Tuning a nanobody against an HPt domain-containing protein

The target, an HPt domain-containing protein from Pseudomonadota (possibly a single domain of it): MDESVIDRAVYAELRDTTGAEFVAELVDTFIEEGPGMLAELRAARVESNAERFRRAAHSLKSNGRTFGAVKLTALAREFELKGLDADPVRDVGGLAALEAEYARAVAELKALRNG

The starting nanobody (VHH): QLQLVESGGGLVQAGGSLRLSCTASGSLRAMGWFRQGPGKEREFVAVILRRGGSTYYVDSVKGRFTISRDNAKNTLYLQMNSLKSEDTAVYYCAAGKYILLDDYAYWGKGTRVTVSS

The site lay on the target's helices. It had a hydrophobic patch (Leu14, Phe22, Leu26, Phe30, Phe67), an acidic stretch (Glu21, Glu25, Asp28, Glu32, Glu33), several threonines, and a polar, partly basic side (His58, Ser59, Ser62, Asn63, Arg65). All structures and binding changes here are computational predictions, not experimental observations.

Numbering is sequential along each chain and follows no antibody scheme. Mutations are always in the binder, and each candidate was built on and compared with the working design, meaning the best one up to that point.

1. L49K/T55W changed binder Leu49, which rested against target Phe22, Glu25 and Leu26, and binder Thr55, which only grazed Phe22. The candidate ranked far lower and was dropped. It could not be placed reliably on the target. Burying a lysine's charge against hydrophobic side chains was a plausible cause, though the bulky tryptophan may also have interfered.

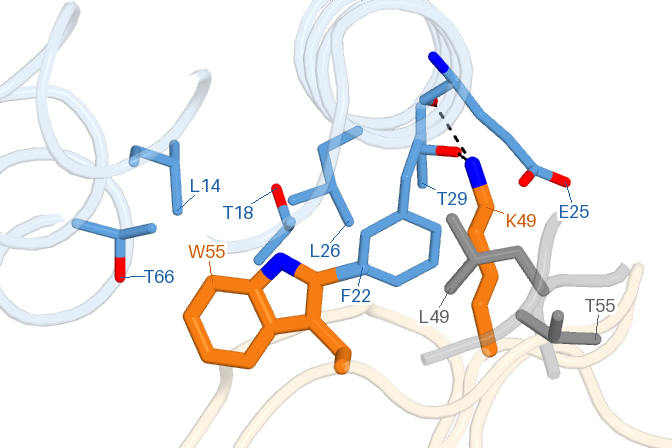
L49K/T55W near target Phe22, Glu25 and Leu26, with old side chains in gray, new ones in orange and target residues in blue. Throughout, dashed lines are the polar contacts of just the one model drawn; the text follows the consensus of the predictions, so the two can differ.

2. Y98D/I99L replaced a tyrosine lying against target Met37 and Ser59 and an isoleucine touching target Leu26, Thr29, Phe30 and Phe67. Predicted binding was about the same, so the starting design stayed. The aspartate brushed target Ser59 and Asn63, while the leucine met Leu26, Thr29 and Asn63. Either this loop tolerated some repacking or the two effects cancelled.

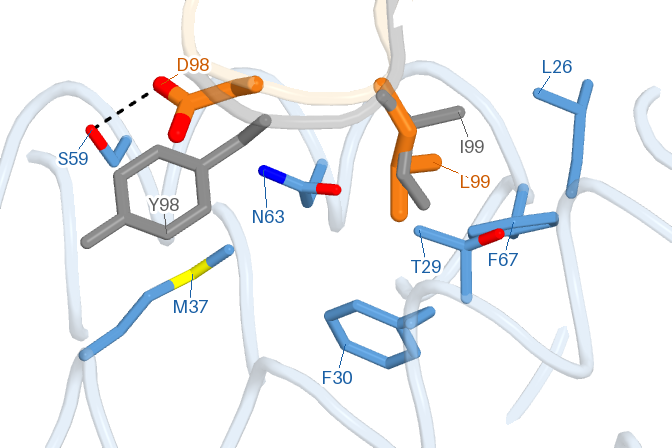
Y98D/I99L with target Leu26, Thr29, Phe30, Met37, Ser59 and Asn63.

3. Y56K exchanged the aromatic ring that sat on target Thr17, Thr18 and Phe22 for a lysine. It came out behind in the prediction and was not kept. No dependable binding pose emerged. A flexible, charged chain was probably a poor substitute for a flat ring against phenylalanine and threonine methyl groups.

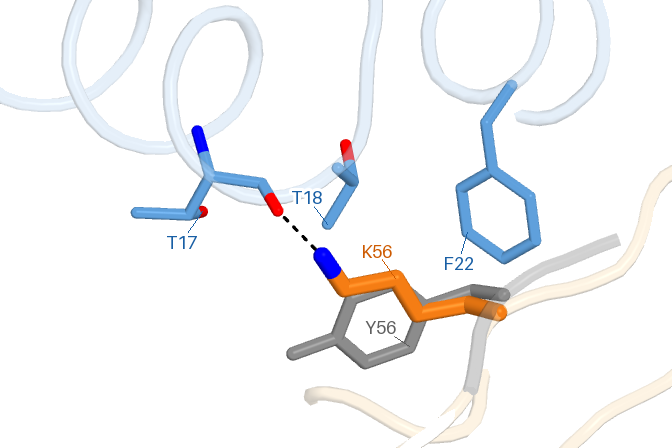
Y56K beside target Thr17, Thr18 and Phe22.

4. R51K altered an arginine that had a salt bridge to target Glu32, a backbone hydrogen bond to Glu25, and packing against Glu25, Asp28 and Thr29. The ranking hardly moved, and arginine stayed. Lysine preserved both polar interactions without the packing, which suggested that the packing added little.

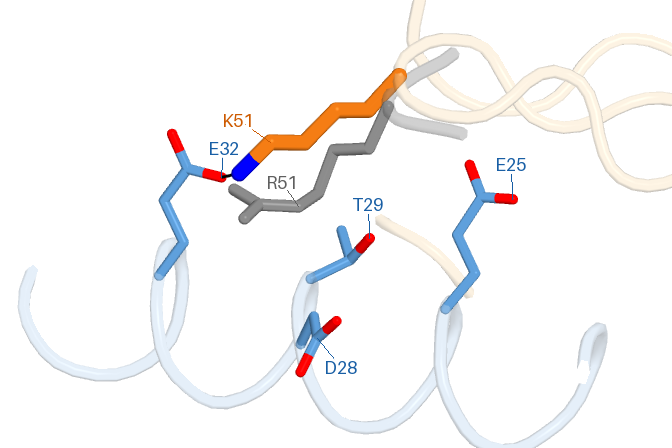
R51K with target Glu25, Asp28, Thr29 and Glu32.

5. R51Q/I99N put neutral amides in place of that same arginine and of the isoleucine lying on target Leu26, Thr29, Phe30 and Phe67. Predicted affinity was essentially unchanged, and neither mutation was adopted. The glutamine retained only the backbone bond to target Glu25, and the asparagine packed against and hydrogen-bonded to target Asn63. Binder Leu101 picked up target Leu26, while binder Asp103 switched its hydrogen bond from target His58 to Ser59. These new contacts may have offset the lost salt bridge and packing.

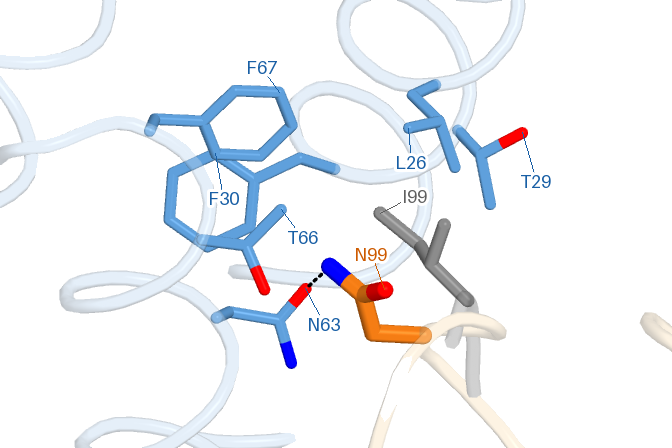
I99N among target Leu26, Thr29, Phe30, Asn63 and Phe67.

6. R29N/Y98D/L100D changed an arginine salt-bridged to target Glu33, the tyrosine on target Met37 and Ser59, and a leucine on target Leu26. This candidate ranked higher and became the working design. Binder Asp100 formed a salt bridge with target Arg65, whereas binder Asn29 and Asp98 only skimmed target Thr29 and Asn63, respectively. The new charge pair was an attractive explanation, but the three contributions could not be separated.

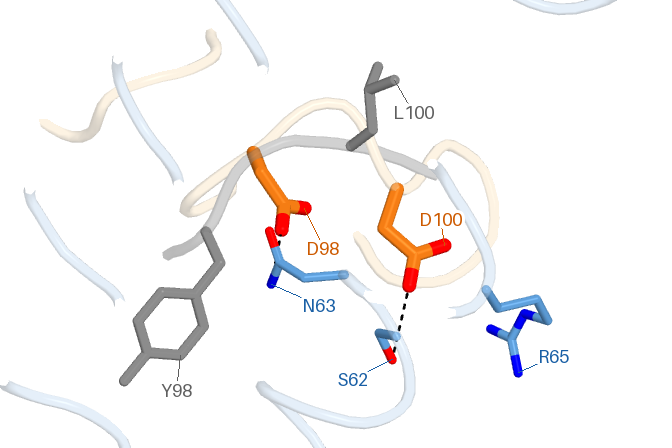
Y98D/L100D with target Ser62, Asn63 and Arg65.

7. R51N/S54K changed two partners of target Glu25, each joined to it by a backbone hydrogen bond. The arginine also paired with target Glu32, while the serine made a further hydrogen bond to Glu25 and nestled against target Phe22. Predicted binding was far weaker, and the pair was discarded. With no trustworthy pose to inspect, one guess was that lysine could neither fit the serine's space nor reproduce its bonding. The shorter side chain at position 51 may have hurt too.

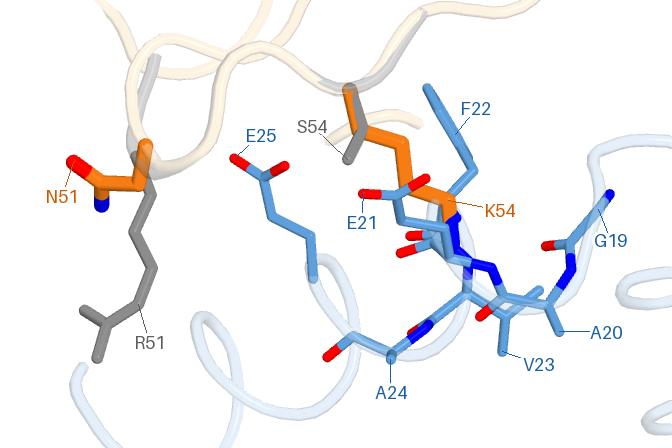
R51N/S54K near target Glu21, Phe22 and Glu25.

8. R51G removed the side chain that lay along target Glu25 and bridged to Glu32. The candidate fell far behind in the prediction, so arginine remained. There was no convincing bound pose. Lost charge seemed an incomplete explanation, since glutamine had been tolerated in candidate 5. Glycine allows much more backbone motion and may have loosened the loop that held target Glu25.

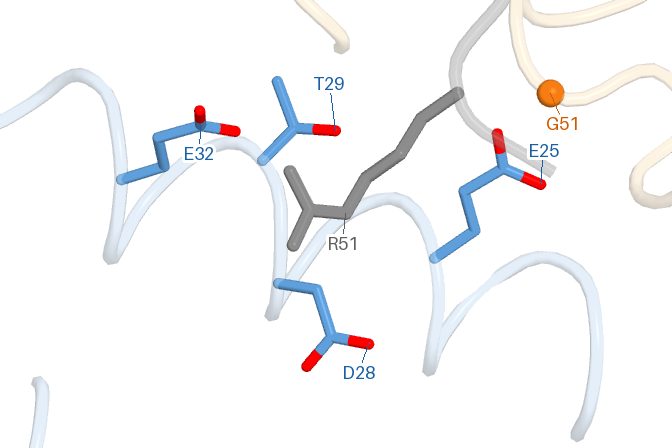
R51G alongside target Glu25, Asp28, Thr29 and Glu32.

9. R51E/S54G/D103F replaced the arginine and serine bonded to target Glu25, plus an aspartate now only in light contact with target His58. It ranked far lower and was set aside. Its placement on the target was uncertain. Glutamate could have been repelled by the acidic stretch, and glycine lacked the serine's hydroxyl, but no single mutation could be blamed.

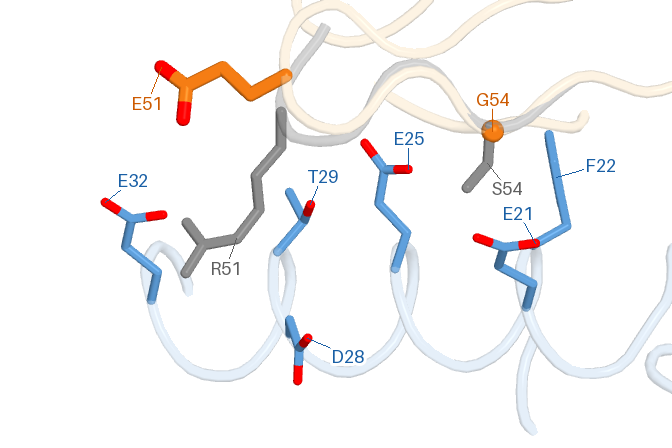
R51E/S54G with target Phe22, Glu25, Asp28 and Glu32.

10. D103E added a methylene to the aspartate that brushed target His58. Predicted affinity was higher, and the mutation was carried forward. Binder Glu103 hydrogen-bonded to target His58 and Ser62 and formed a salt bridge with Arg65. With the charge unchanged, the likely benefit was reach: the longer side chain brought its carboxylate within range of these partners.

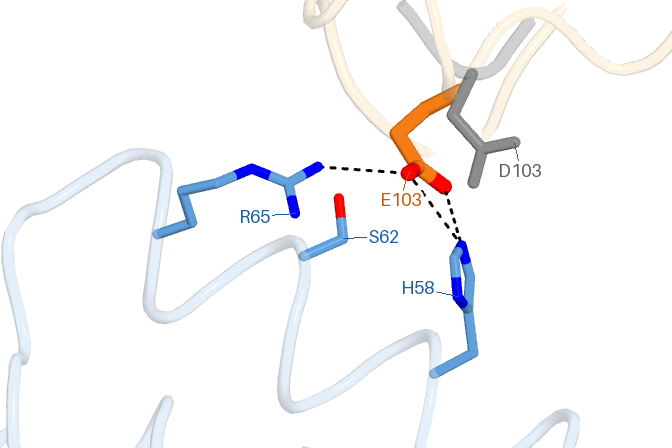
D103E with target His58, Ser62 and Arg65.

11. G96N/I99L changed a glycine with no persistent target contact and an isoleucine that by now packed only against target Leu26. The pair came out ahead in the prediction and joined the working design. Binder Asn96 still had no steady contact. Binder Leu99, however, lay against target Leu26, Thr29, Phe30, Asn63 and Phe67, with backbone hydrogen bonds to Asn63 and Thr66. Leucine branches farther from the backbone and may have seated more deeply, or the asparagine may have reshaped the loop. Context probably mattered, since candidate 2 had included I99L without a gain.

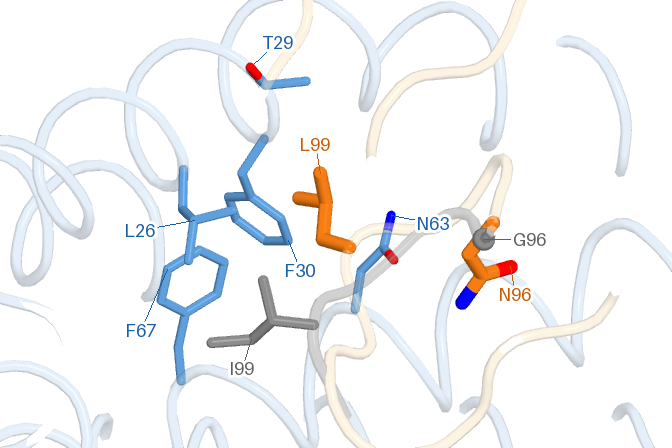
G96N/I99L with target Leu26, Thr29, Phe30, Asn63 and Phe67.

12. Y56S/L101W shrank the tyrosine covering target Thr17, Thr18 and Phe22 and enlarged a leucine that also touched Phe22. Predicted binding was weaker, and both were left behind. The serine lost target Thr17, although the tryptophan spread over Leu14, Thr17, Thr18 and Phe22, and binder Asp100 gained hydrogen bonds to target Ser62 and Thr66. Read alongside candidate 3, this hinted that the tyrosine ring was hard to replace, even with added contacts nearby.

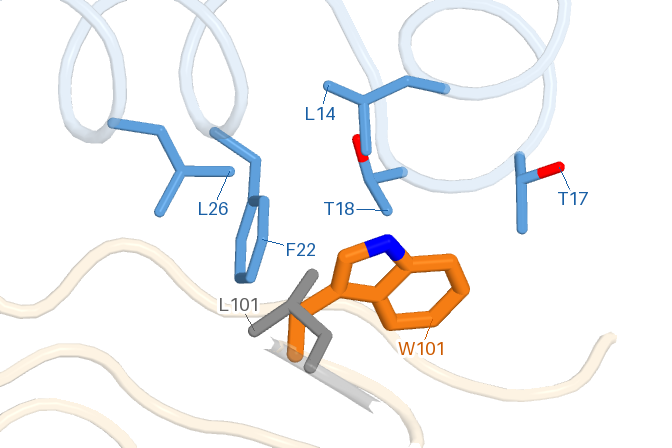
L101W near target Leu14, Thr17, Thr18, Phe22 and Leu26.

13. L49I swapped the leucine on target Phe22, Glu25 and Leu26 for its isomer. Predicted affinity was far lower, so leucine stayed. Isoleucine still touched Phe22 and Leu26 but not Glu25, and binder Arg51 lost its packing and backbone bond to that glutamate. Branching next to the backbone may have displaced the adjoining loop. Hydrophobicity alone was apparently not enough here.

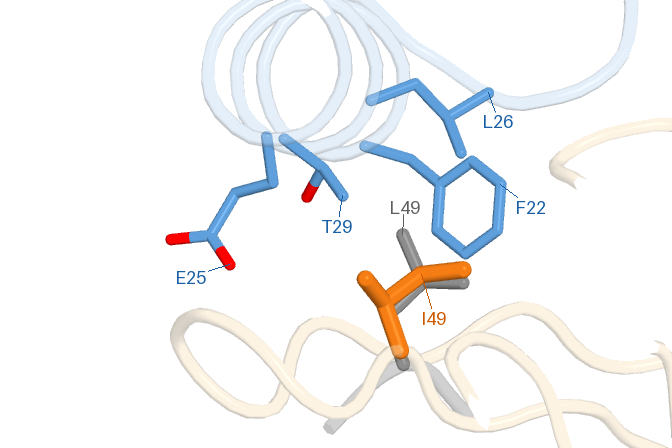
L49I with target Phe22, Glu25, Leu26 and Thr29.

14. S54G/Y56V/L99R altered the serine bonded to target Glu25, the tyrosine on target Thr17, Thr18 and Phe22, and the leucine set among target Leu26, Phe30 and Phe67. The candidate ranked far below the working design and was rejected. No reliable complex was predicted. Losing a hydroxyl, losing a ring and pushing a charge toward a hydrophobic patch could each have contributed.

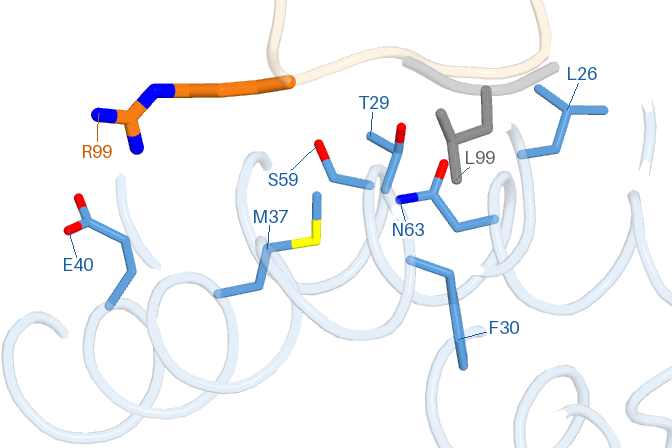
L99R near target Leu26, Thr29, Phe30, Met37 and Asn63.

15. R50L/D98Y replaced an arginine that grazed target Glu25 and an aspartate that touched and hydrogen-bonded to target Ser59. It came out behind in the prediction and went no further. The leucine stayed at the fringe of Glu25, the restored tyrosine touched Ser59 without the hydrogen bond, and binder Arg51 stopped packing against Glu25. The cost could have come from the missing bond, from less positive charge near the acidic stretch, or from both.

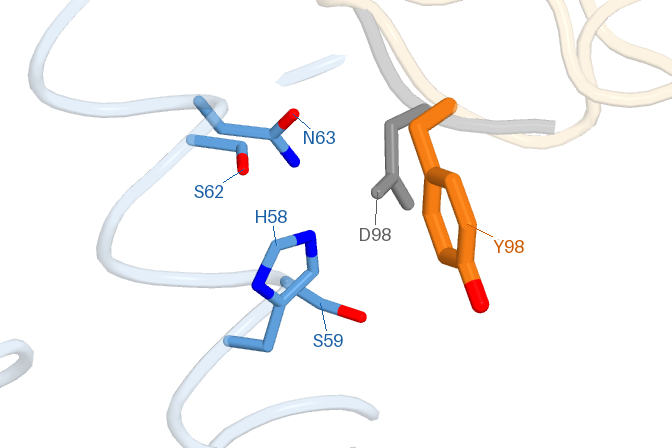
D98Y beside target His58, Ser59, Ser62 and Asn63.

16. R51Q/G52K/L101Y changed the arginine paired with target Glu32, a glycine backbone-bonded to target Glu25, and the leucine on target Phe22. It ranked about level, leaving the working design as it was. Both backbone bonds to Glu25 survived. The glutamine hydrogen-bonded to target Thr29 and Glu32, the lysine formed a salt bridge with Asp28, and the tyrosine covered Leu14, Thr18 and Phe22. Binder Leu99 lost its backbone bond to target Thr66. That loss, or the cost of stripping water from polar groups, may have cancelled the gains.

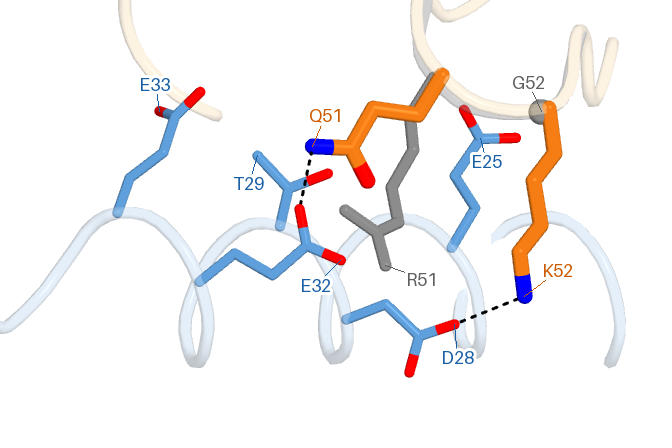
R51Q/G52K with target Glu25, Asp28, Thr29 and Glu32.

17. D100W put a large aromatic residue in place of the aspartate paired with target Arg65. Predicted binding weakened, and aspartate was retained. The tryptophan lay on target Thr18, Phe22 and Leu26 instead, while binder Leu99 lost target Phe30 and its backbone bonds to Asn63 and Thr66. The new packing apparently did not repay the lost salt bridge and the disturbed neighbor.

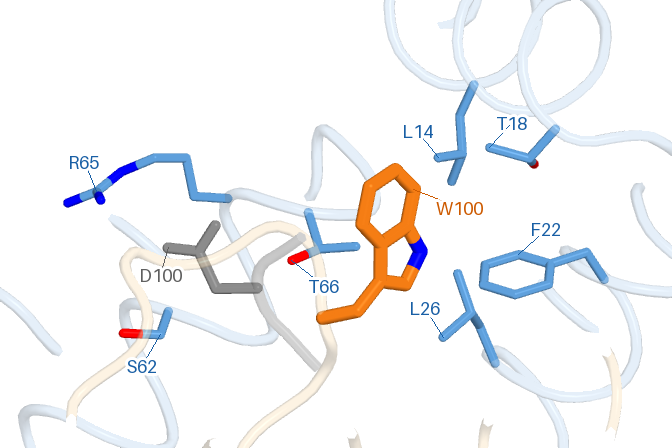
D100W with target Thr18, Phe22, Leu26 and Arg65.

18. A30L/Y104W enlarged two binder residues that had no lasting contact with the target. The candidate ranked higher, and both mutations were kept. Binder Leu30 only brushed target Phe22 and Leu26, and binder Trp104 made no steady contact. Binder Arg51 and Gly52 even lost their backbone bonds to target Glu25, along with the arginine's packing there. The contacts did not explain the gain, though better internal support for the loops was one possibility.

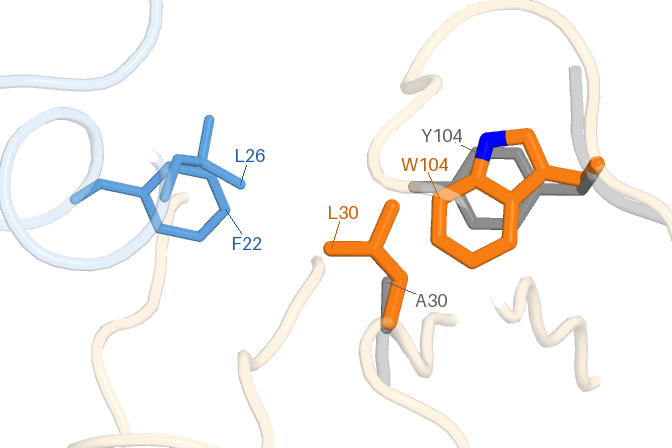
A30L/Y104W with target Phe22 and Leu26.

Candidate 18 was the best design overall, carrying R29N/A30L/G96N/Y98D/I99L/L100D/D103E/Y104W. It ranked far higher than the starting nanobody, and its interface was predicted with confidence.

Its sequence: QLQLVESGGGLVQAGGSLRLSCTASGSLNLMGWFRQGPGKEREFVAVILRRGGSTYYVDSVKGRFTISRDNAKNTLYLQMNSLKSEDTAVYYCAANKDLDLDEWAYWGKGTRVTVSS

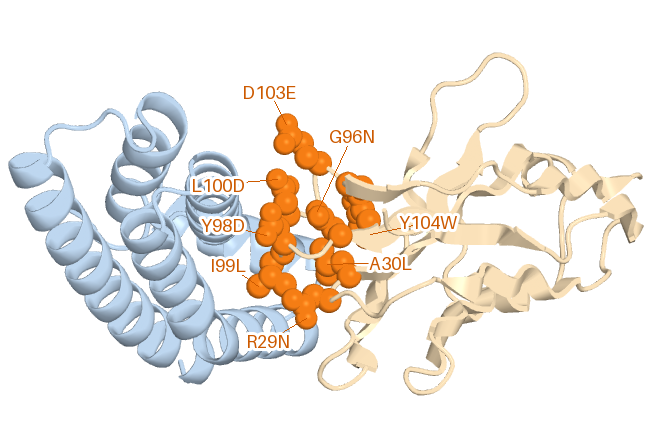
The whole final complex, with the target in pale blue, the binder in pale orange and the side chains that differ from the start as orange spheres.

For this target, the predictions favored a closely fitted hydrophobic center. Binder Val47, Leu49, Tyr56 and Leu101 gathered around target Phe22, while binder Leu99 covered target Leu26, Phe30 and Phe67. The clearest preference was for leucine at position 49, followed by the tyrosine ring at 56. Leucine suited position 99 in the company of binder Asn96, although that position had been more forgiving in the starting design.

On the acidic flank, they favored keeping the small binder Ser54 bonded to target Glu25, with a long polar side chain at position 51. Arginine there paired with target Glu32, lysine was tolerated, and so was glutamine in combinations. Binder Asn29 and Arg50 engaged target Glu33 in the final model. On the other flank they favored acidic binder residues, with Asp98 at target Ser59, and Asp100 and the longer Glu103 at target Arg65. Binder Leu30 and Trp104 were favored as a pair, for unclear reasons.

The single mutations to avoid, by these predictions, were L49I, R51G, Y56K and D100W. Combinations that replaced binder Ser54 or placed a positive charge at position 49 or 99 also ranked far lower. Extra aromatic contact brought no predicted gain when existing packing or polar bonds were lost alongside it.